Designing a helical binder for Flowering-promoting factor 1

The site on this target, Flowering-promoting factor 1 from rosids, mixes aromatic and aliphatic side chains with charged ones across strands, loops and helices. A binder must cover the greasy surfaces while leaving nearby polar groups with partners or access to water. All structures and outcomes here are computed rather than measured, with changes in binding inferred from how a structure prediction model rates each variant's interface.

Target sequence: MSGVWTFKNGVMRLVENPQGETSSRKKALVHLPSGEVVSSYSMLEEILTGLGWERYYGRDPDLFQFHKRSSIDLISLPGDFSKFNSVHMYDIVIKNPNIFHVRDT

Starting binder: SDEEKEEEIEKLVSKYYDKLSSEEDKEIFAAAVEKVFDNLNYLVDLIIKYGDKNIKKEGLKSLSKILNIVKDNPLMKKAIKQIIEIYLQ

Folding the sequences together gives this model.
């Protein structure tokens, strides 16, 4: 375990954790209307845009973010899809009722 | 005051992070904390831009959804609530 938390201009990040990758990535995000697993950010962006989400360019340019103005909701994802984990998946499910499901793999 | 708040929050986050026993829990906590602050920054930016009290109310409601993601871990839930309280005071 190694890393340093930084909080600057409202942006909180854990900086550098070289060993903490991919140890327990056992979840998949399923798009219920198509029955397909979301396997890339390109696919996810297409789906979210069709649901009324728009790209959001916030304070941290390394993030992959979407917002929905009508509900004041933000979906904030790591720029690297390899770091897309269950926390991000459940956030997407909660913010898009009846559209996505998190499944064990 | 803002600088003191940020320092307090940074120390608190680090303290709770270090108490977690598994790498999986640390990954979940880190992702949840970062998401909380991304949502807080979004809310603040909208309030500054539009100055509407309904934006604050709806934004806090959206932020509370994040607590549901970590509700299975009482330590994480407690930590995130404390962090938000300090940020908003």
């Amino acid at each position: 375990m190694s890393g340093v938390w930084t909080f600057k201009n409202g942006v909180m990040r854990l900086v550098e954790n070289p060993q903490g990758e991919t140890s327990s990535r056992k979840k998949a995000l399923v798009h219920l209307p198509s029955g397909e697993v979301v396997s890339s950010y390109s696919m996810l962006e297409e789906i979210l845009t069709g649901l009324g989400w728009e790209r959001y360019y916030g304070r941290d340019p390394d993030l992959f973010q979407f917002h929905k103005r009508s509900s004041i909701d933000l979906i904030s994802l790591p720029g690297d899809f390899s770091k897309f984990n269950s926390v991000h998946m459940y956030d997407i499910v909660i913010k898009n009722p009846n559209i996505f499901h998190v499944r064990d793999t | 005051s803002d600088e003191e708040k940020e320092e307090e929050i940074e120390k608190l986050v680090s303290k709770y992070y270090d108490k977690l026993s598994s790498e999986e829990d640390k990954e979940i906590f880190a992702a949840a904390v970062e998401k909380v602050f991304d949502n807080l920054n979004y809310l603040v930016d909208l309030i500054i831009k539009y100055g509407d009290k309904n934006i604050k109310k709806e934004g806090l409601k959206s932020l509370s959804k994040i607590l549901n993601i970590v509700k299975d871990n009482p330590l994480m839930k407690k930590a995130i609530k404390q962090i938000i309280e300090i940020y908003l005071q």

Each round alters the running best, initially the starting binder, and is compared with it. Residues belong to the binder unless marked as the target's.

Round 1. Problem: Predict the consequence of K65Y, in helix 3, for target engagement. Solution: Weaker engagement is predicted, so it is dropped. K65 forms a salt bridge with target D73 and rests against target I94. Tyrosine keeps only the I94 contact, and S62 loses its hydrogen bonds to target I72 and D73. Removing the positive charge plausibly loosens the hold on this loop.

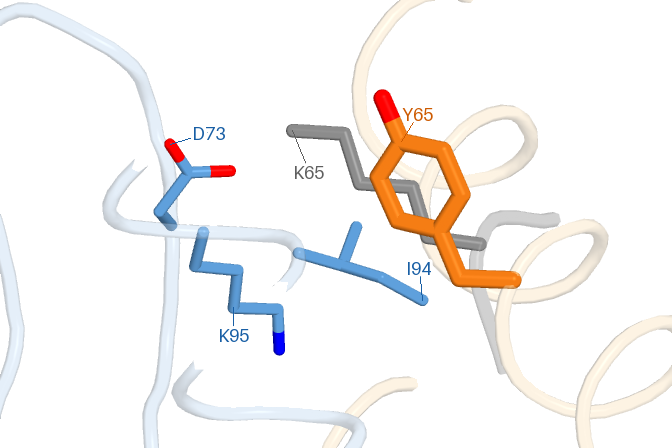
K65Y near target D73, I94 and K95, with the old side chain gray, the new one orange and target residues blue. Only one of the repeated predictions is pictured each time, with dashes for its possible hydrogen bonds; the description keeps to bonds found in a majority of the models.

Round 2. Problem: Is D18E/E34I/N68F a favourable change for binding? Solution: It is predicted to be neutral and is not kept. In helix 2, E34 touches target R13 and hydrogen-bonds to the target L14 backbone; isoleucine instead meets target W5. Neither E18 nor F68 makes steady contact, while E6 and E23 gain hydrogen bonds to the target backbone. Gains and losses may cancel.

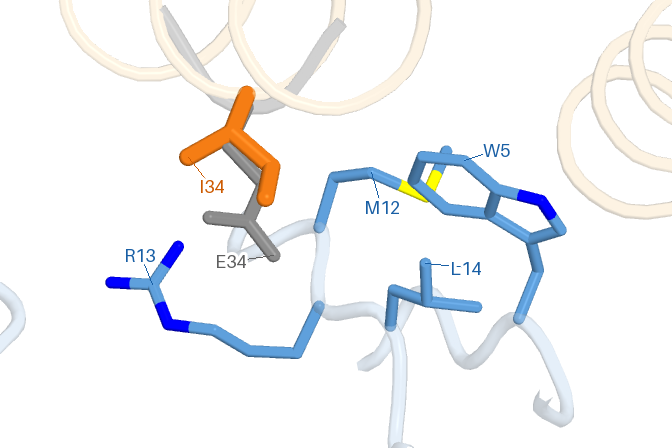
E34I beside target W5, M12, R13 and L14.

Round 3. Problem: Is binding impaired by V33L, in helix 2? Solution: No, the model preserves it, and V33 stays. Both side chains lie against target W5, so the extra carbon apparently adds little to an existing hydrophobic contact.

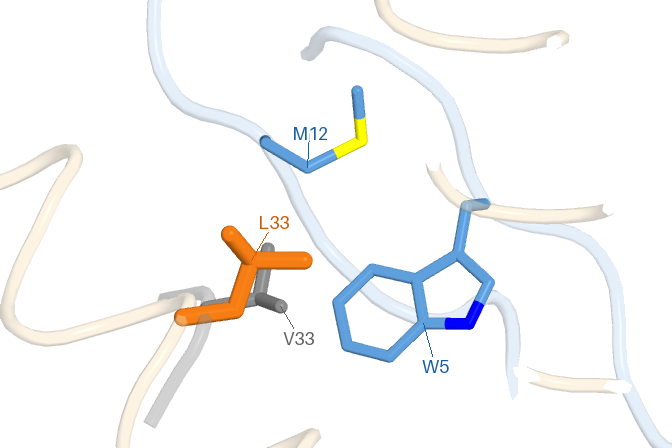
V33L with target W5 and M12.

Round 4. Problem: Suppose Y17M/E24R/Y42F were present. Would the binder become poorer? Solution: Yes, a poorer binder is predicted, and the set is dropped. In helix 2, F42 keeps the tyrosine's ring contacts but has no hydroxyl to hydrogen-bond with target H67. In helix 1, M17 retains target W5 but loses target L14. Position 24 makes no steady contact either way. The missing hydroxyl is a plausible cause, though it is not isolated.

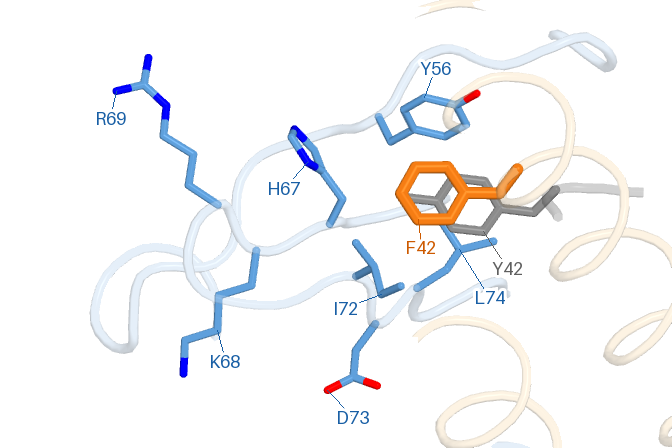
Y42F among target Y56, H67, I72 and L74.

Round 5. Problem: Predict how N39F, in helix 2, affects engagement. Solution: Probably no change, according to the model, so N39 stays. Asparagine touches target L74, and phenylalanine also reaches target D73. A nonpolar ring offers a carboxylate little, which may explain why the extra contact brings no benefit.

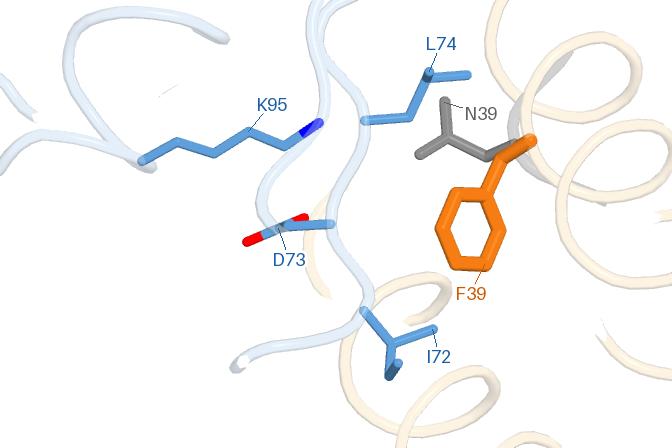
N39F near target I72, D73, L74 and K95.

Round 6. Problem: Could K26Y, in helix 2, be favourable for binding? Solution: The prediction is neither favourable nor harmful, and it is not adopted. Neither residue contacts the target steadily here, so trading a charge for a ring probably matters little.

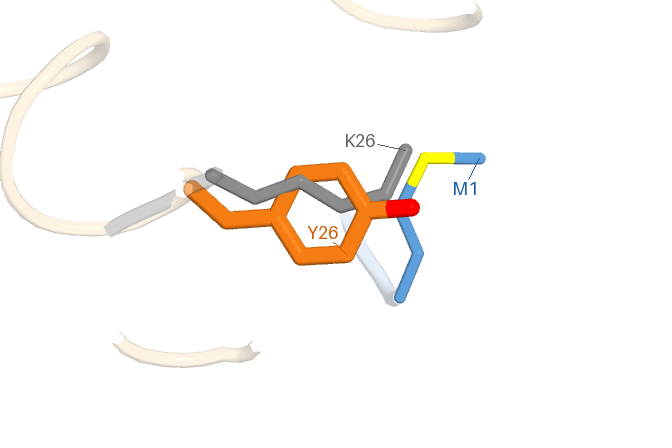
K26Y near target M1, with the old binder laid onto the new pose.

Round 7. Problem: Does N41S, in helix 2, impair binding? Solution: No, predicted binding is preserved, and N41 stays. Asparagine hydrogen-bonds to target R59 and the target G10 backbone. The shorter serine merely touches R59, suggesting that these bonds are dispensable in this design.

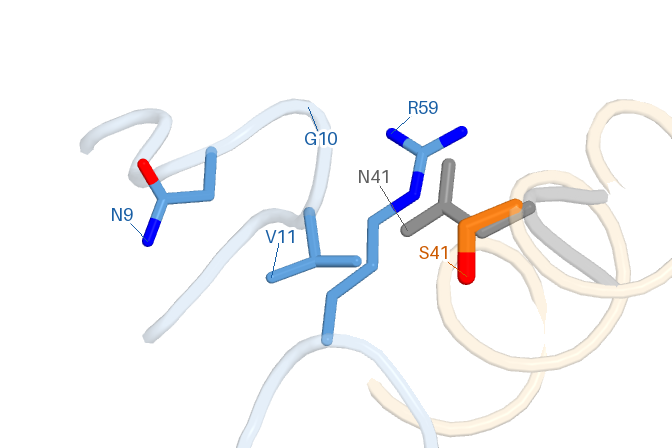
N41S with target N9, G10, V11 and R59.

Round 8. Problem: Suppose N41Y were present instead. Would the binder be poorer? Solution: No, it is modelled as about as good as before, and is not kept. Tyrosine lies against target R59 without the asparagine's hydrogen bonds, and D45 loses its salt bridge to that arginine. Contact between ring and arginine may compensate.

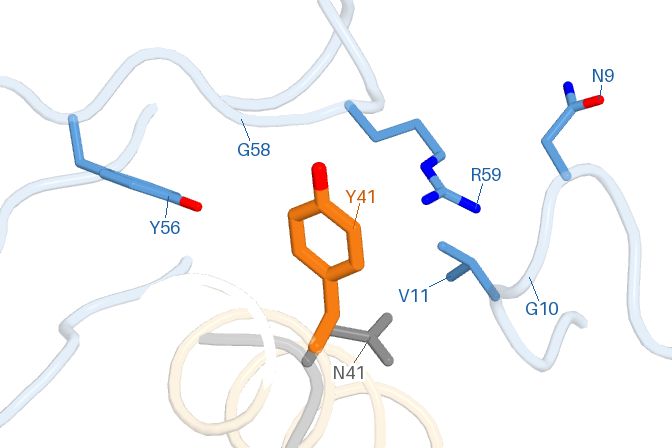
N41Y near target G10, V11, Y56 and R59.

Round 9. Problem: Predict the consequence of E34S/F37H/D38N, all in helix 2. Solution: Much weaker engagement is predicted, and the set is dropped. S34 gives up target R13 and L14 and only grazes target M12. H37 trades hydrophobic contact with target F7 and M12 for a hydrogen bond to the target G10 backbone. N38 loses the salt bridge to target R13 and the hydrogen bond to target S76. The pose shifts, probably because neighbouring supports go together, but no single substitution can be blamed.

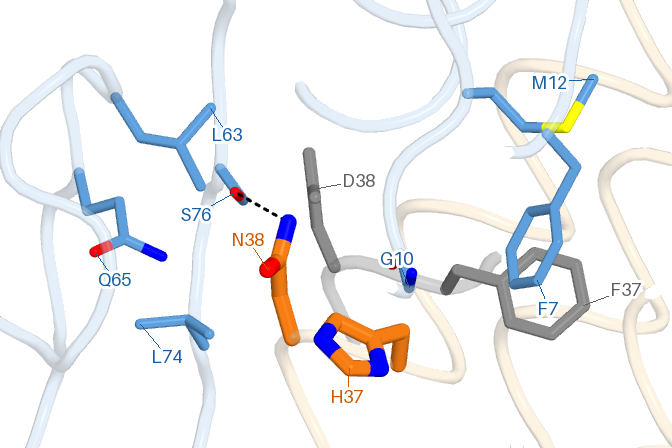
F37H and D38N near target F7, G10, M12, L74 and S76.

Round 10. Problem: Is Y42A, in helix 2, favourable for binding? Solution: No, it is predicted to be strongly unfavourable and is discarded. Y42 nestles among target Y56, H67, I72 and L74 and hydrogen-bonds to H67. With alanine, the model cannot place the binder reliably. A methyl group cannot fill the ring's space, which suggests that Y42 is an anchor.

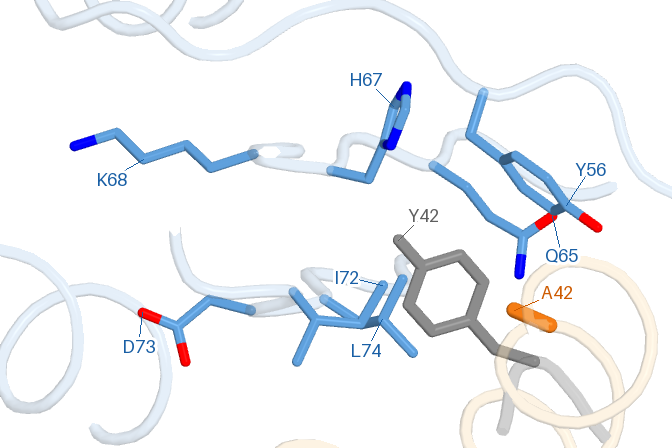
Y42A amid target Y56, H67, I72 and L74.

Round 11. Problem: Is binding impaired by I48K, in helix 2? Solution: Not at all; predicted binding is enhanced, and this becomes the running best. Neither side chain touches the target steadily, so contacts do not explain the gain. Lysine might suit an exposed helix position better, but that is conjecture.

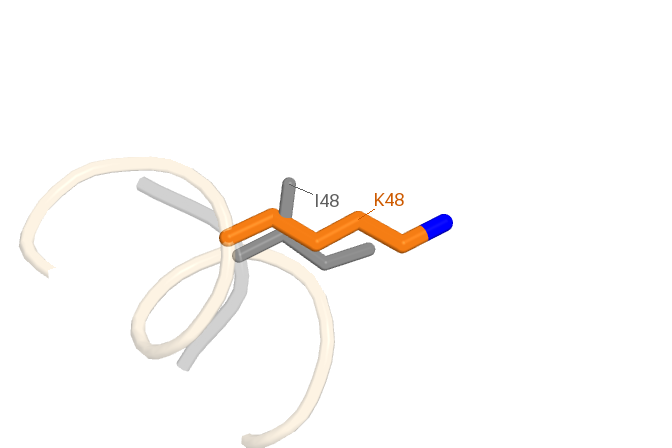
I48K, with no target residue close enough to draw.

Round 12. Problem: Suppose N68Q were present in helix 3. Would the binder become poorer? Solution: No, it is expected to be about as good, and N68 stays. The longer glutamine turns a glancing contact with target I94 into a fuller one, and Y50 gains a hydrogen bond to target R69. These additions apparently count for little.

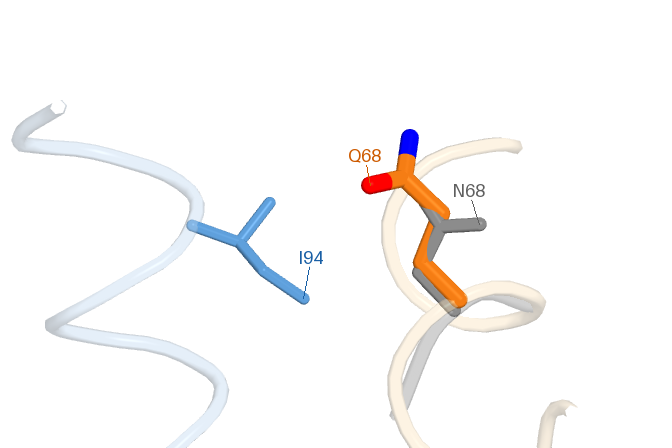
N68Q beside target I94.

Round 13. Problem: Predict the consequence of K71L, in a binder loop. Solution: Stronger engagement is predicted, and K71L joins I48K in the running best. Lysine touches target Y90, whereas leucine has no steady partner. Elsewhere, E6 gains hydrogen bonds to the backbone of target N9 and G10, V13 reaches target M12, and some contacts with target I72 and L74 disappear. The benefit may be indirect, as the local contacts do not explain it.

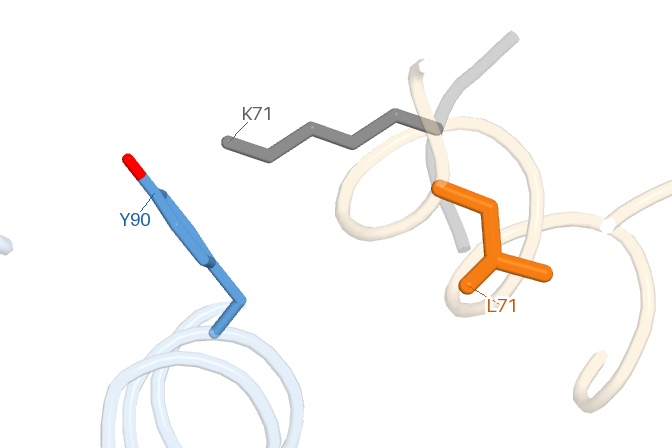
K71L near target Y90.

Round 14. Problem: Would D38W, in helix 2, favour binding? Solution: No, the prediction is unfavourable, so D38 stays. Aspartate forms a salt bridge with target R13 and a hydrogen bond with target S76. Tryptophan replaces these with packing against target V11, L63 and S76, while E6 loses its bonds to the target backbone. Bulk seems a poor replacement for the small carboxylate.

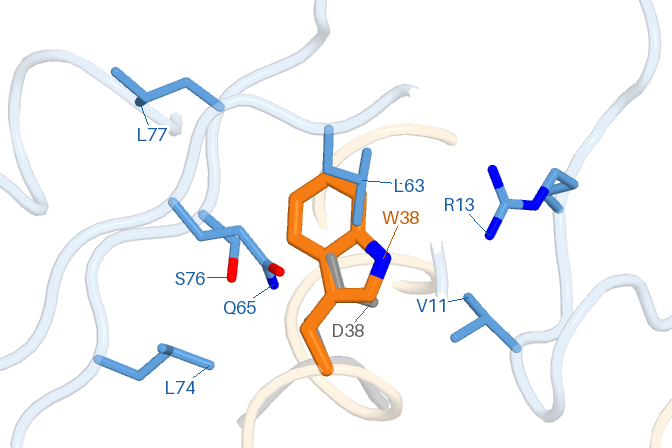
D38W among target V11, R13, L63 and S76.

Round 15. Problem: Does E6R/K26Q/K35R impair binding? Solution: Yes, it is impaired in the model, and the set is dropped. In helix 1, R6 loses the glutamate's hydrogen bonds to the backbone of target N9 and G10. In helix 2, R35 gains a hydrogen bond to target H88, but loses the salt bridge to target D91 and approaches the positive target R13. Position 26 still lacks steady contact. Repulsion may contribute, though the effects cannot be separated.

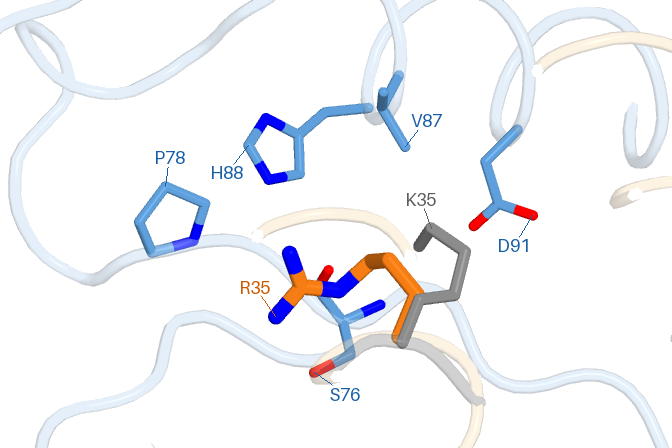
K35R near target S76, V87, H88 and D91.

Round 16. Problem: Suppose N41Y were added now that I48K/K71L is in place. Would the binder be poorer? Solution: Yes, a poorer one is predicted, so N41 stays. Tyrosine touches target V11 and hydrogen-bonds to target R59, but loses target G10. The D45 salt bridge to target R59 breaks, and L43 and I55 leave target I72. That bridge also broke harmlessly in round 8, so the cost seems to depend on the surrounding design.

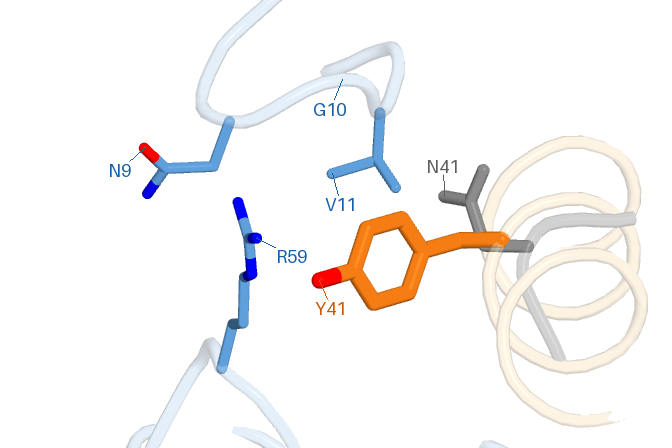
N41Y beside target N9, G10, V11 and R59.

Round 17. Problem: Predict the consequence of Y17M/K35L/I66M, spread over the three helices. Solution: Stronger engagement is predicted, and the set is carried forward. M17 keeps target W5 but loses target L14. L35 still touches target D91, without the lysine's salt bridge or its hydrogen bond to the target S76 backbone. M66 keeps target D91 and I94 but leaves target Y90. Elsewhere, V13 gains target F7 and E23 hydrogen-bonds to target S2. Removing a positive charge near target R13 might help, but no substitution earns individual credit; Y17M also belonged to the poorer variant of round 4.

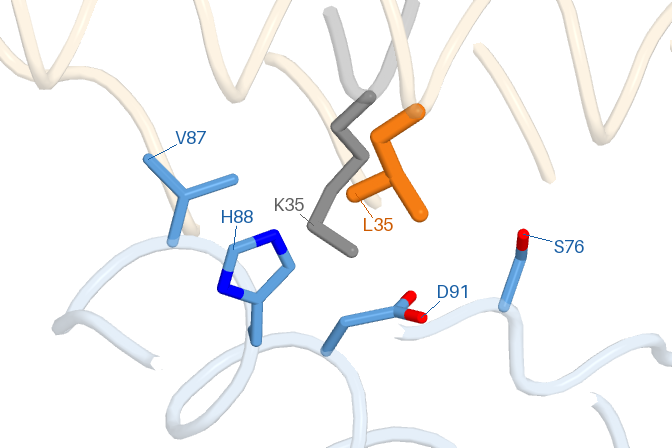
K35L near target S76, V87, H88 and D91.

The overall best carries Y17M/K35L/I48K/I66M/K71L. It has a confidently modelled interface and is predicted to bind far better than the starting binder.

Final binder: SDEEKEEEIEKLVSKYMDKLSSEEDKEIFAAAVELVFDNLNYLVDLIKKYGDKNIKKEGLKSLSKMLNIVLDNPLMKKAIKQIIEIYLQ

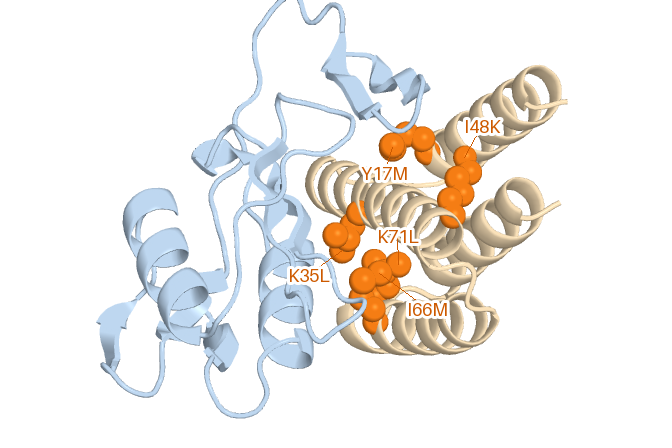
The final complex, with the target pale blue, the binder pale orange and side chains that differ from the start as orange spheres.

The predictions favour an interface centred on helix 2, with an aromatic ring at 42, probably best as tyrosine bonded to target H67, and a small acidic residue at 38 facing target S76. The best model covers target W5, F7 and M12 with nonpolar residues, including V13, M17, V33 and F37, and meets target V87, Y90 and I94 with I28, M66, I69 and V70. Asparagine at 41 and aspartate at 45 pair with target R59. The predictions also favour lysine at 48 and leucine at 71, for reasons the contacts leave open, and accept leucine at 35. They discourage alanine at 42, tryptophan at 38, tyrosine at 65, tyrosine at 41 in the improved design, and changing 34, 37 and 38 together to neutral polar residues. Arginine at 6 or 35 is suspect, though neither is tested alone.